User: The target is a bacterial redoxin domain-containing protein.

Target sequence: MKRTTILLGSALAAVALAGGVSSGLNKGEDVTPFHPSHFAGPLANTTNCFPCTFQNRPQVQVWVNGDSLPNVAKIAKSLSAAMKENQKAEFKALVVFVAEGAQAESIKNYGVALSKRDGFSGIAMATISPKDASIKNYKINLSPEVKNTVLVYRNWKVQDKLVNLTSDEKGLKTLEASIQSVVK

Starting minibinder: GVEKGKRILKSFRNENEAKIYLKNMGPTPKEFKELMRLYRKYKKSGKKSKKVYRRFYRIYRKVKRRRRRQ

In silico complex, binder last:
């Protein structure tokens, strides 16, 4: 007599682990002012508040915590395309890298180069110190297991959050669906 | 509380930022006026701001709870 093993439950638990990591403001919570160091896009060379600048417009913030730069680049390219596709709604996007010191300088050099490439037009890019109060205000989890936190919102109110967003077809489709929930 | 109110008030760089943020939360005119009065009081005063932080957060939370239900 046979017996099906519990290993199938273990496989399901592994999938649940990918979705079980918590980071970022929850749906219904409000984004708050914060003042990262912008190095590319419309706020470059300022510490202006991104949500204060764009107010009620639909917006995405991608908080990067040690994610691979190729993954971030593909996400940013998708965001730039979404900005073009949703110009009428005035959709705005920010990629903010949690970093300071030499790491922040290295990221800035990479991001400036990226922002000059075709398909990256209009993306705000900035660094923010891991010690900044906004980390706590945005509930950003800086554990190494959390590579990125994506907040999708309109009128300052979070509609959706994504954690450890991947830049494969499925991940980018998930991002696109989240953006559509605030631009429609 | 006191700590949450302080954290929110500290997030505003200046009065214009506070005005933009607080208005967009959808407070009643009375609520908005009082939130701005408390922000201005916070800007003028330091240590005695415990009462300001507490009262600010109480109104802020009421507005936020109403926002979430909508």
């Amino acid at each position: 007599m046979k017996r099906t093993t519990i290993l199938l439950g273990s496989a399901l638990a592994a999938v649940a682990l990918a979705g079980g990591v918590s980071s970022g403001l929850n749906k219904g919570e409000d984004v708050t002012p914060f003042h990262p160091s912008h190095f590319a896009g419309p706020l470059a060379n300022t510490t202006n508040c991104f949500p204060c600048t764009f107010q009620n417009r639909p917006q995405v913030q991608v908080w990067v915590n040690g994610d691979s730069l190729p993954n971030v680049a593909k996400i940013a390219k998708s965001l730039s395309a979404a900005m073009k596709e949703n110009q009428k709604a005035e959709f705005k996007a920010l990629v903010v890298f949690v970093a300071e010191g030499a790491q922040a300088e290295s990221i800035k050099n990479y991001g400036v180069a990226l922002s000059k490439r075709d398909g990256f037009s209009g993306i705000a890019m900035a660094t923010i110190s891991p010690k900044d109060a906004s980390i706590k205000n945005y509930k950003i989890n800086l554990s190494p297991e959390v590579k990125n936190t994506v907040l999708v919102y309109r009128n300052w109110k979070v509609q959706d959050k994504l954690v450890n967003l991947t830049s494969d077809e499925k991940g980018l489709k998930t991002l696109e669906a989240s953006i559509q929930s605030v631009v429609k | 509380g006191v700590e949450k109110g302080k954290r929110i008030l500290k997030s505003f760089r200046n009065e214009n930022e506070a005005k933009i943020y607080l208005k967009n939360m959808g407070p009643t005119p009375k609520e908005f006026k009082e939130l701005m009065r408390l922000y201005r009081k916070y800007k003028k005063s330091g240590k005695k701001s415990k009462k300001v932080y507490r009262r600010f957060y109480r109104i802020y939370r009421k507005v936020k709870r109403r926002r979430r239900r909508q």

Advisor: All structures and outcomes here come from computation, not from measurement.

User: Binder Met25, in helix 2, only grazes target Asp30. Does the Met25→Ile mutant lose affinity?

Advisor: No, predicted affinity is preserved, and the baseline stays. Ile25 also just grazes Asp30, so exchanging these hydrophobic side chains probably matters little.

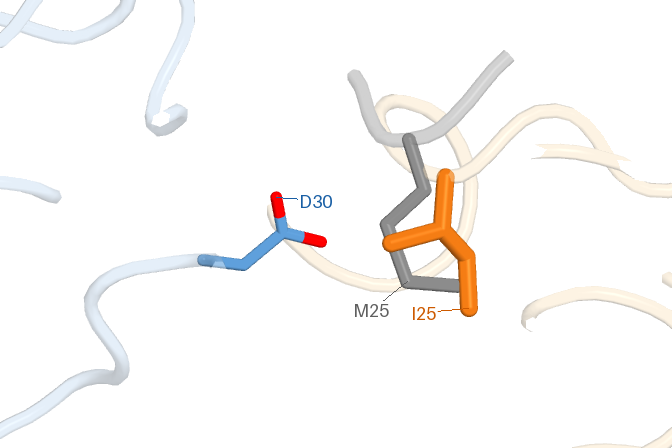
Met25→Ile near target Asp30, with the old side chain gray, the new one orange and target residues blue. Here and below, any dashes link polar atoms that lie close in one sampled model; some don't hold up in repeat predictions, and the text doesn't count them.

User: Binder Arg68, in helix 4, rests against target Gly28. With Arg68→Ala, would binding suffer?

Advisor: Yes, predicted binding would suffer, so Arg68 stays. Alanine only brushes target Lys157 and is probably too short to reach Gly28.

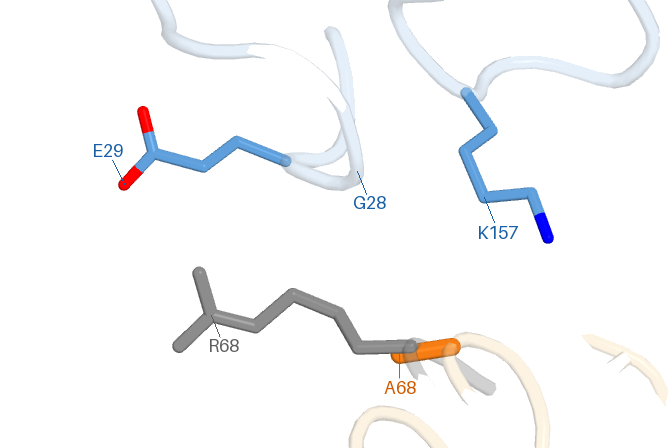
Arg68→Ala with target Gly28, Glu29 and Lys157.

User: Binder Glu17, in helix 2, hydrogen-bonds to target His35 and lies against it and Cys52. Does Glu17→Trp tend to improve or spoil binding?

Advisor: It is predicted to spoil it badly. No reliable binding arrangement emerges, perhaps because the bulky indole cannot accept a hydrogen bond as the carboxylate can.

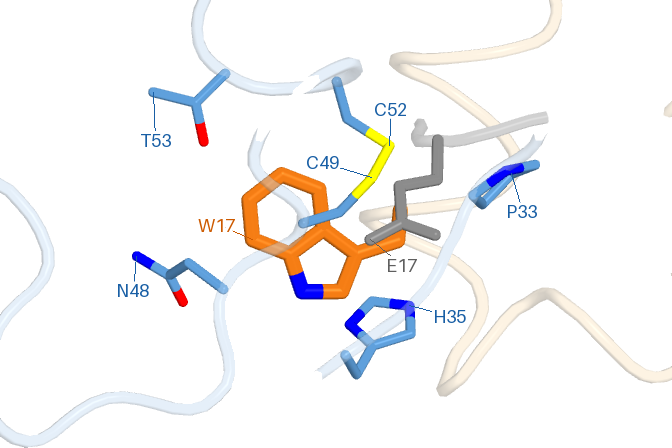
Glu17→Trp with target residues including His35, Cys49 and Cys52.

User: Binder loop residue Arg13 contacts target His35 and Thr47, hydrogen-bonding to the latter's side chain and backbone. Does the Arg13→Tyr mutant lose affinity?

Advisor: Yes, predicted affinity falls sharply, and the binder cannot be placed with confidence. A rigid phenol probably cannot reproduce the bonds of arginine's flexible, donor-rich side chain.

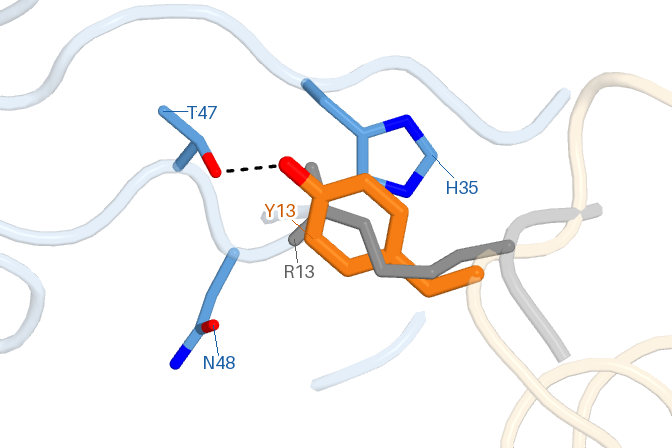
Arg13→Tyr with target His35, Thr47 and Asn48.

User: Back at binder Met25, with its faint contact to target Asp30, would binding suffer with Met25→Gln?

Advisor: No, predicted binding would improve greatly, and this mutant becomes the baseline. Gln25 only skims target Asn155 and Trp156, but binder Asn24 now meets target Gln55 and Asn56, hydrogen-bonding to Gln55. Binder Arg7 also loses a like-charge encounter with target Lys136. However, binder Tyr21 leaves target Thr32, and binder Arg67 loses its salt bridge to target Asp30. The benefit may be indirect, with an amide settling beside these polar loops better than methionine or isoleucine.

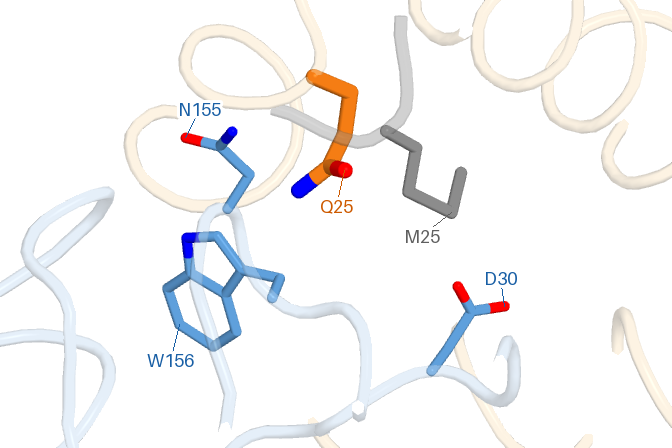
Met25→Gln with target Asp30, Asn155 and Trp156.

User: Binder Glu17 still bonds to target His35 and touches Cys52. Does Glu17→Ser improve or spoil binding?

Advisor: It spoils predicted binding severely, leaving no dependable model of the complex. With both small serine and large tryptophan failing, the site likely needs glutamate's particular reach and charge.

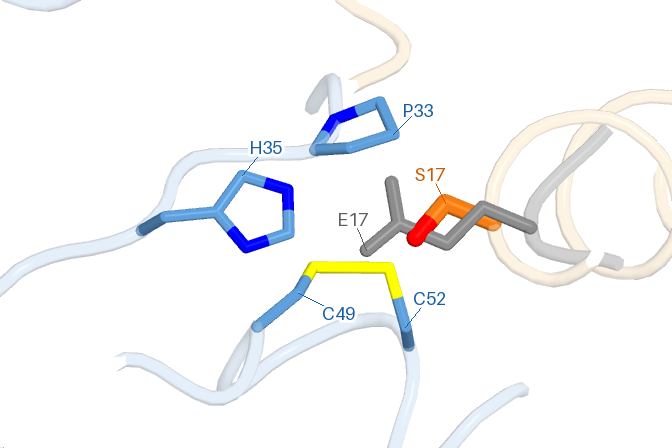
Glu17→Ser with target Pro33, His35, Cys49 and Cys52.

User: Binder loop residue Phe12 sits against target Pro33. Does the Phe12→Glu mutant lose affinity?

Advisor: Yes, a large loss is predicted. Glu12 hardly reaches Pro33, and the binder shifts. Its Tyr21 leaves Pro33, while its Asn24 and Tyr60 lose hydrogen bonds to target Gln55 and Asp30, respectively. Proline's nonpolar ring probably suits an aromatic face much better than a charge.

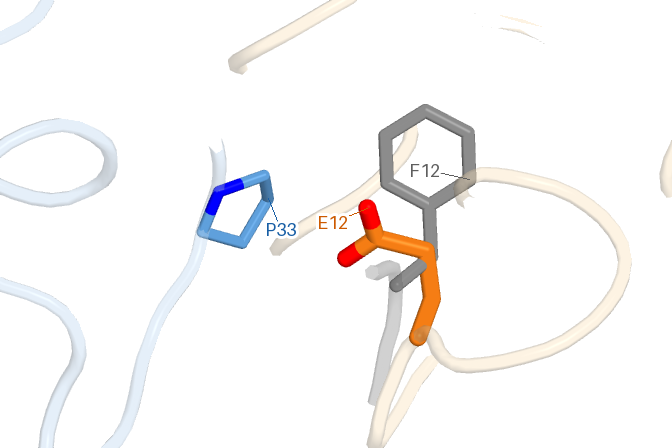
Phe12→Glu with target Pro33.

User: Binder Arg7, in helix 1, leans on target Asn137. If Arg7→Asn were made, would binding suffer?

Advisor: No, it is expected to hold steady, and the baseline stands. The Asn137 contact fades, while binder Arg67 gains a hydrogen bond to the backbone of target Asn155. The original contact seems dispensable or compensated.

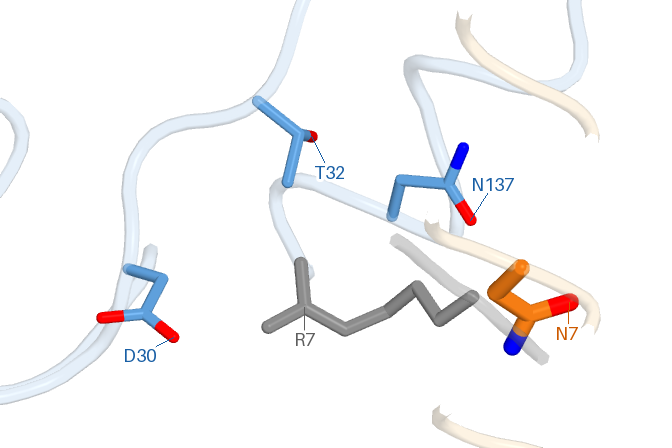
Arg7→Asn with target Asp30, Thr32 and Asn137.

User: Binder Ser11, in helix 1, lightly brushes target Thr32, Pro33 and His35. Does Ser11→Ala help or hurt binding?

Advisor: It seems to do neither in the predictions, so it is not kept. Alanine sits more firmly on Pro33, but one methyl group probably buries too little surface to matter.

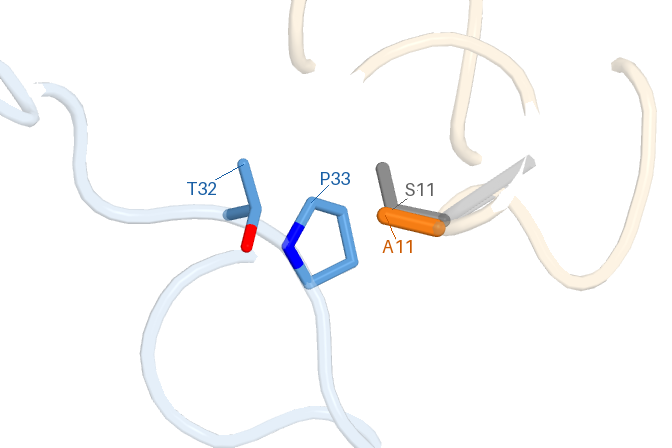
Ser11→Ala with target Thr32 and Pro33.

User: In the baseline, binder Arg13 lies against target His35 and hydrogen-bonds to Thr47. Does the Arg13→Ser mutant lose affinity?

Advisor: Yes, computed affinity drops steeply, even though binder Arg67 gains a bond to the backbone of target Asn155. Serine keeps the His35 contact but loses the Thr47 bond, probably for lack of reach.

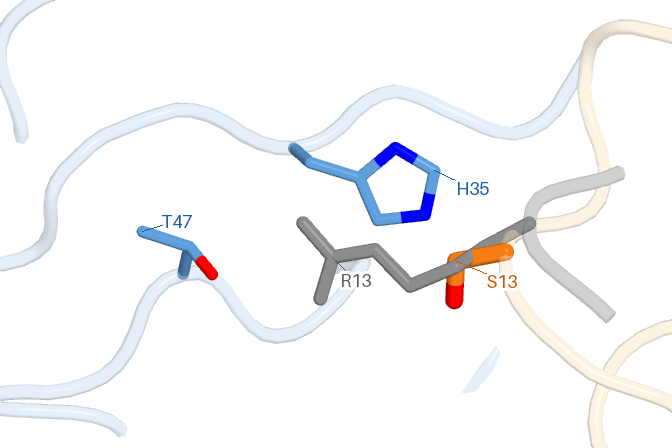
Arg13→Ser with target His35 and Thr47.

User: At that same position beside target His35 and Thr47, would binding suffer with Arg13→Thr?

Advisor: Yes, modelled binding would suffer greatly. Again the His35 contact survives without the Thr47 bond, and binder Arg67 loses a hydrogen bond to target Asn56. A short hydroxyl side chain apparently cannot replace arginine.

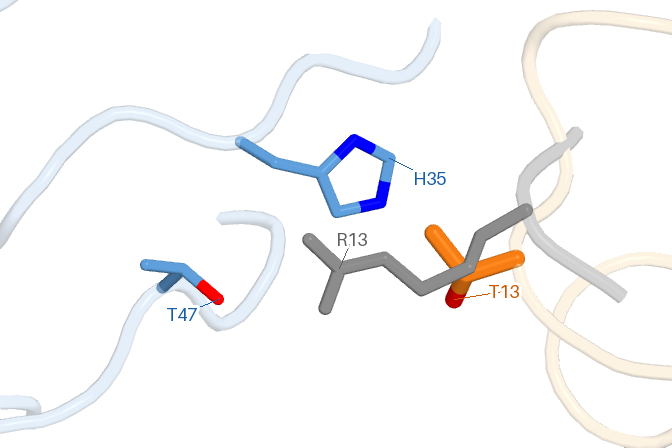
Arg13→Thr with target His35 and Thr47.

User: Binder Ser11 still only skims target Thr32, Pro33 and His35. Does Ser11→Leu tend to improve or spoil binding?

Advisor: It improves predicted binding and joins Gln25 in the baseline. Leucine covers both Thr32 and Pro33. The binder shifts, restoring its Tyr21 contact with target Thr32 and its Arg67 salt bridge with target Asp30, while its Arg7 and Asn24 leave target Asn137 and Gln55, respectively. Leucine probably buries nonpolar surface that alanine cannot reach, though the shift may contribute too.

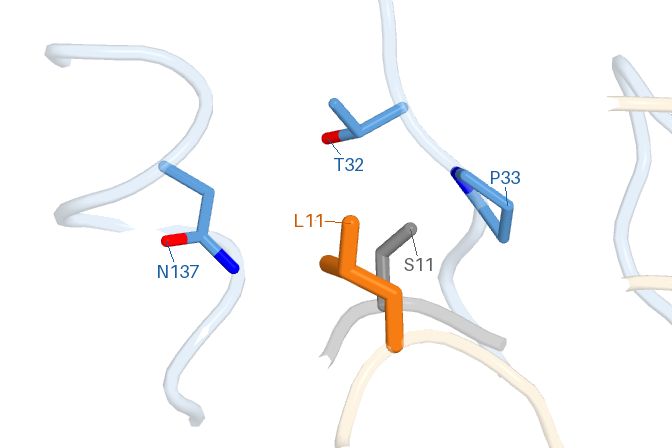
Ser11→Leu with target Thr32, Pro33 and Asn137.

User: Binder loop residue Pro27 has no consistent contact with the target. Does the Pro27→Ala mutant lose affinity?

Advisor: No, predicted affinity is about the same, and proline stays. Alanine makes no lasting contact either. Binder Asn24 gains interactions with target Asn56 and Trp156, while binder Tyr21 and Arg67 lose some packing, and these differences may cancel.

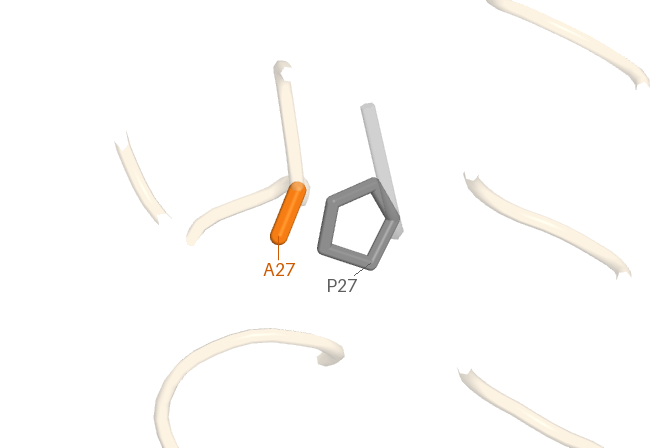
Pro27→Ala, with no target residue near enough to draw.

User: Binder Lys10, in helix 1, also lacks a regular partner on the target. Would binding suffer with Lys10→Ala?

Advisor: Yes, predicted binding would suffer, so lysine stays. Alanine likewise has no partner, and the contacts do not explain the loss.

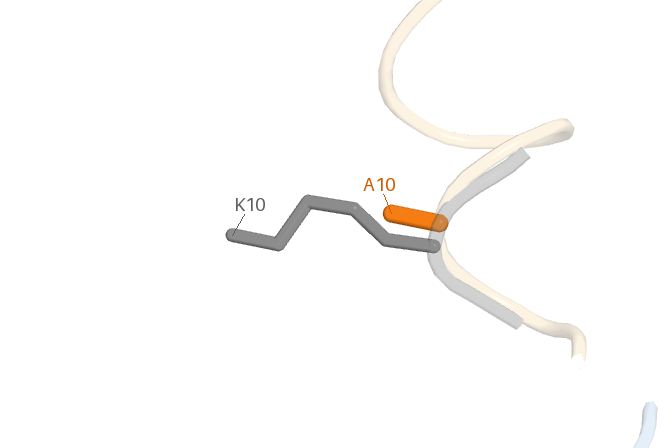
Lys10→Ala, with no target residue near enough to draw.

User: Binder Ile20, in helix 2, presses against target Gln55. Does Ile20→Trp improve or spoil binding?

Advisor: It is predicted to spoil it. Despite its size, tryptophan makes only glancing contact with Gln55, suggesting that compact isoleucine fits this surface better.

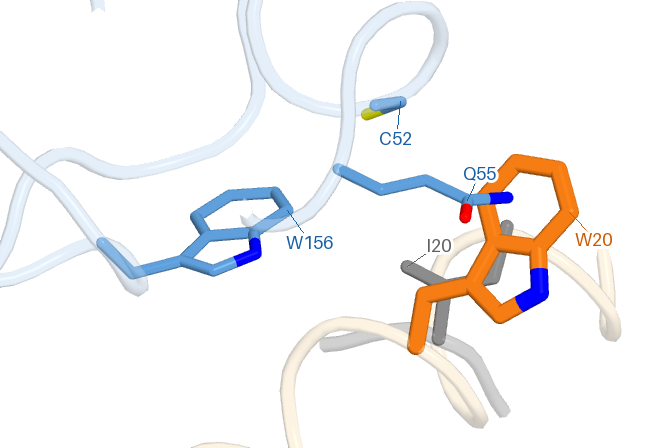
Ile20→Trp with target Cys52, Gln55 and Trp156.

User: Which design is best overall?

Advisor: The Ser11→Leu/Met25→Gln mutant, which has a confidently modelled interface and is predicted to bind far better than the start.

Final sequence: GVEKGKRILKLFRNENEAKIYLKNQGPTPKEFKELMRLYRKYKKSGKKSKKVYRRFYRIYRKVKRRRRRQ

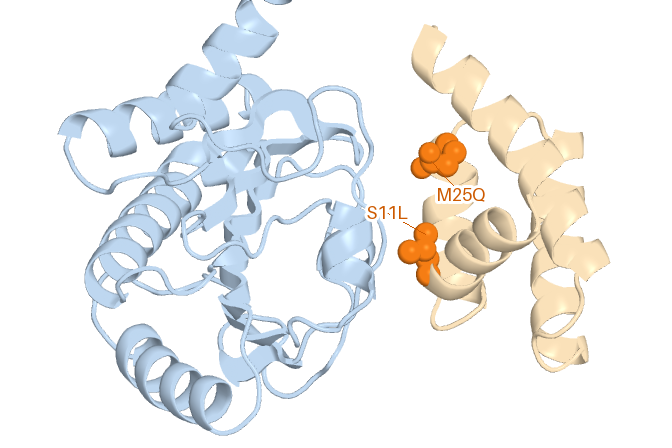
The final complex, with the target pale blue, the binder pale orange and its Leu11 and Gln25 side chains as orange spheres.

User: What does this target want from a binder?

Advisor: The predictions favor precise polar contacts beside a small nonpolar patch, mostly on target loops. Binder Arg13 supplies a long hydrogen-bond donor for target Thr47, and binder Glu17 a carboxylate for target His35. Every replacement tried at either position is predicted to be very costly. Target Thr32 and Pro33 favor sizeable hydrophobic or aromatic cover, provided by binder Leu11, Phe12 and Tyr21, the last also reaching target Trp156.

In binder helix 2, the predictions favor compact Ile20 against target Gln55, and a polar glutamine at 25, next to Asn24, which bonds to the backbone of target Asn155. Binder Lys64 and Arg67 form salt bridges with target Asp30, though no mutant tests them directly.

The predictions argue against a negative charge at binder position 12, tryptophan at 17 or 20, and short side chains at 13 or 17. They also disfavor trimming binder Arg68 or Lys10 to alanine, so even a residue with little visible contact is not necessarily free to change.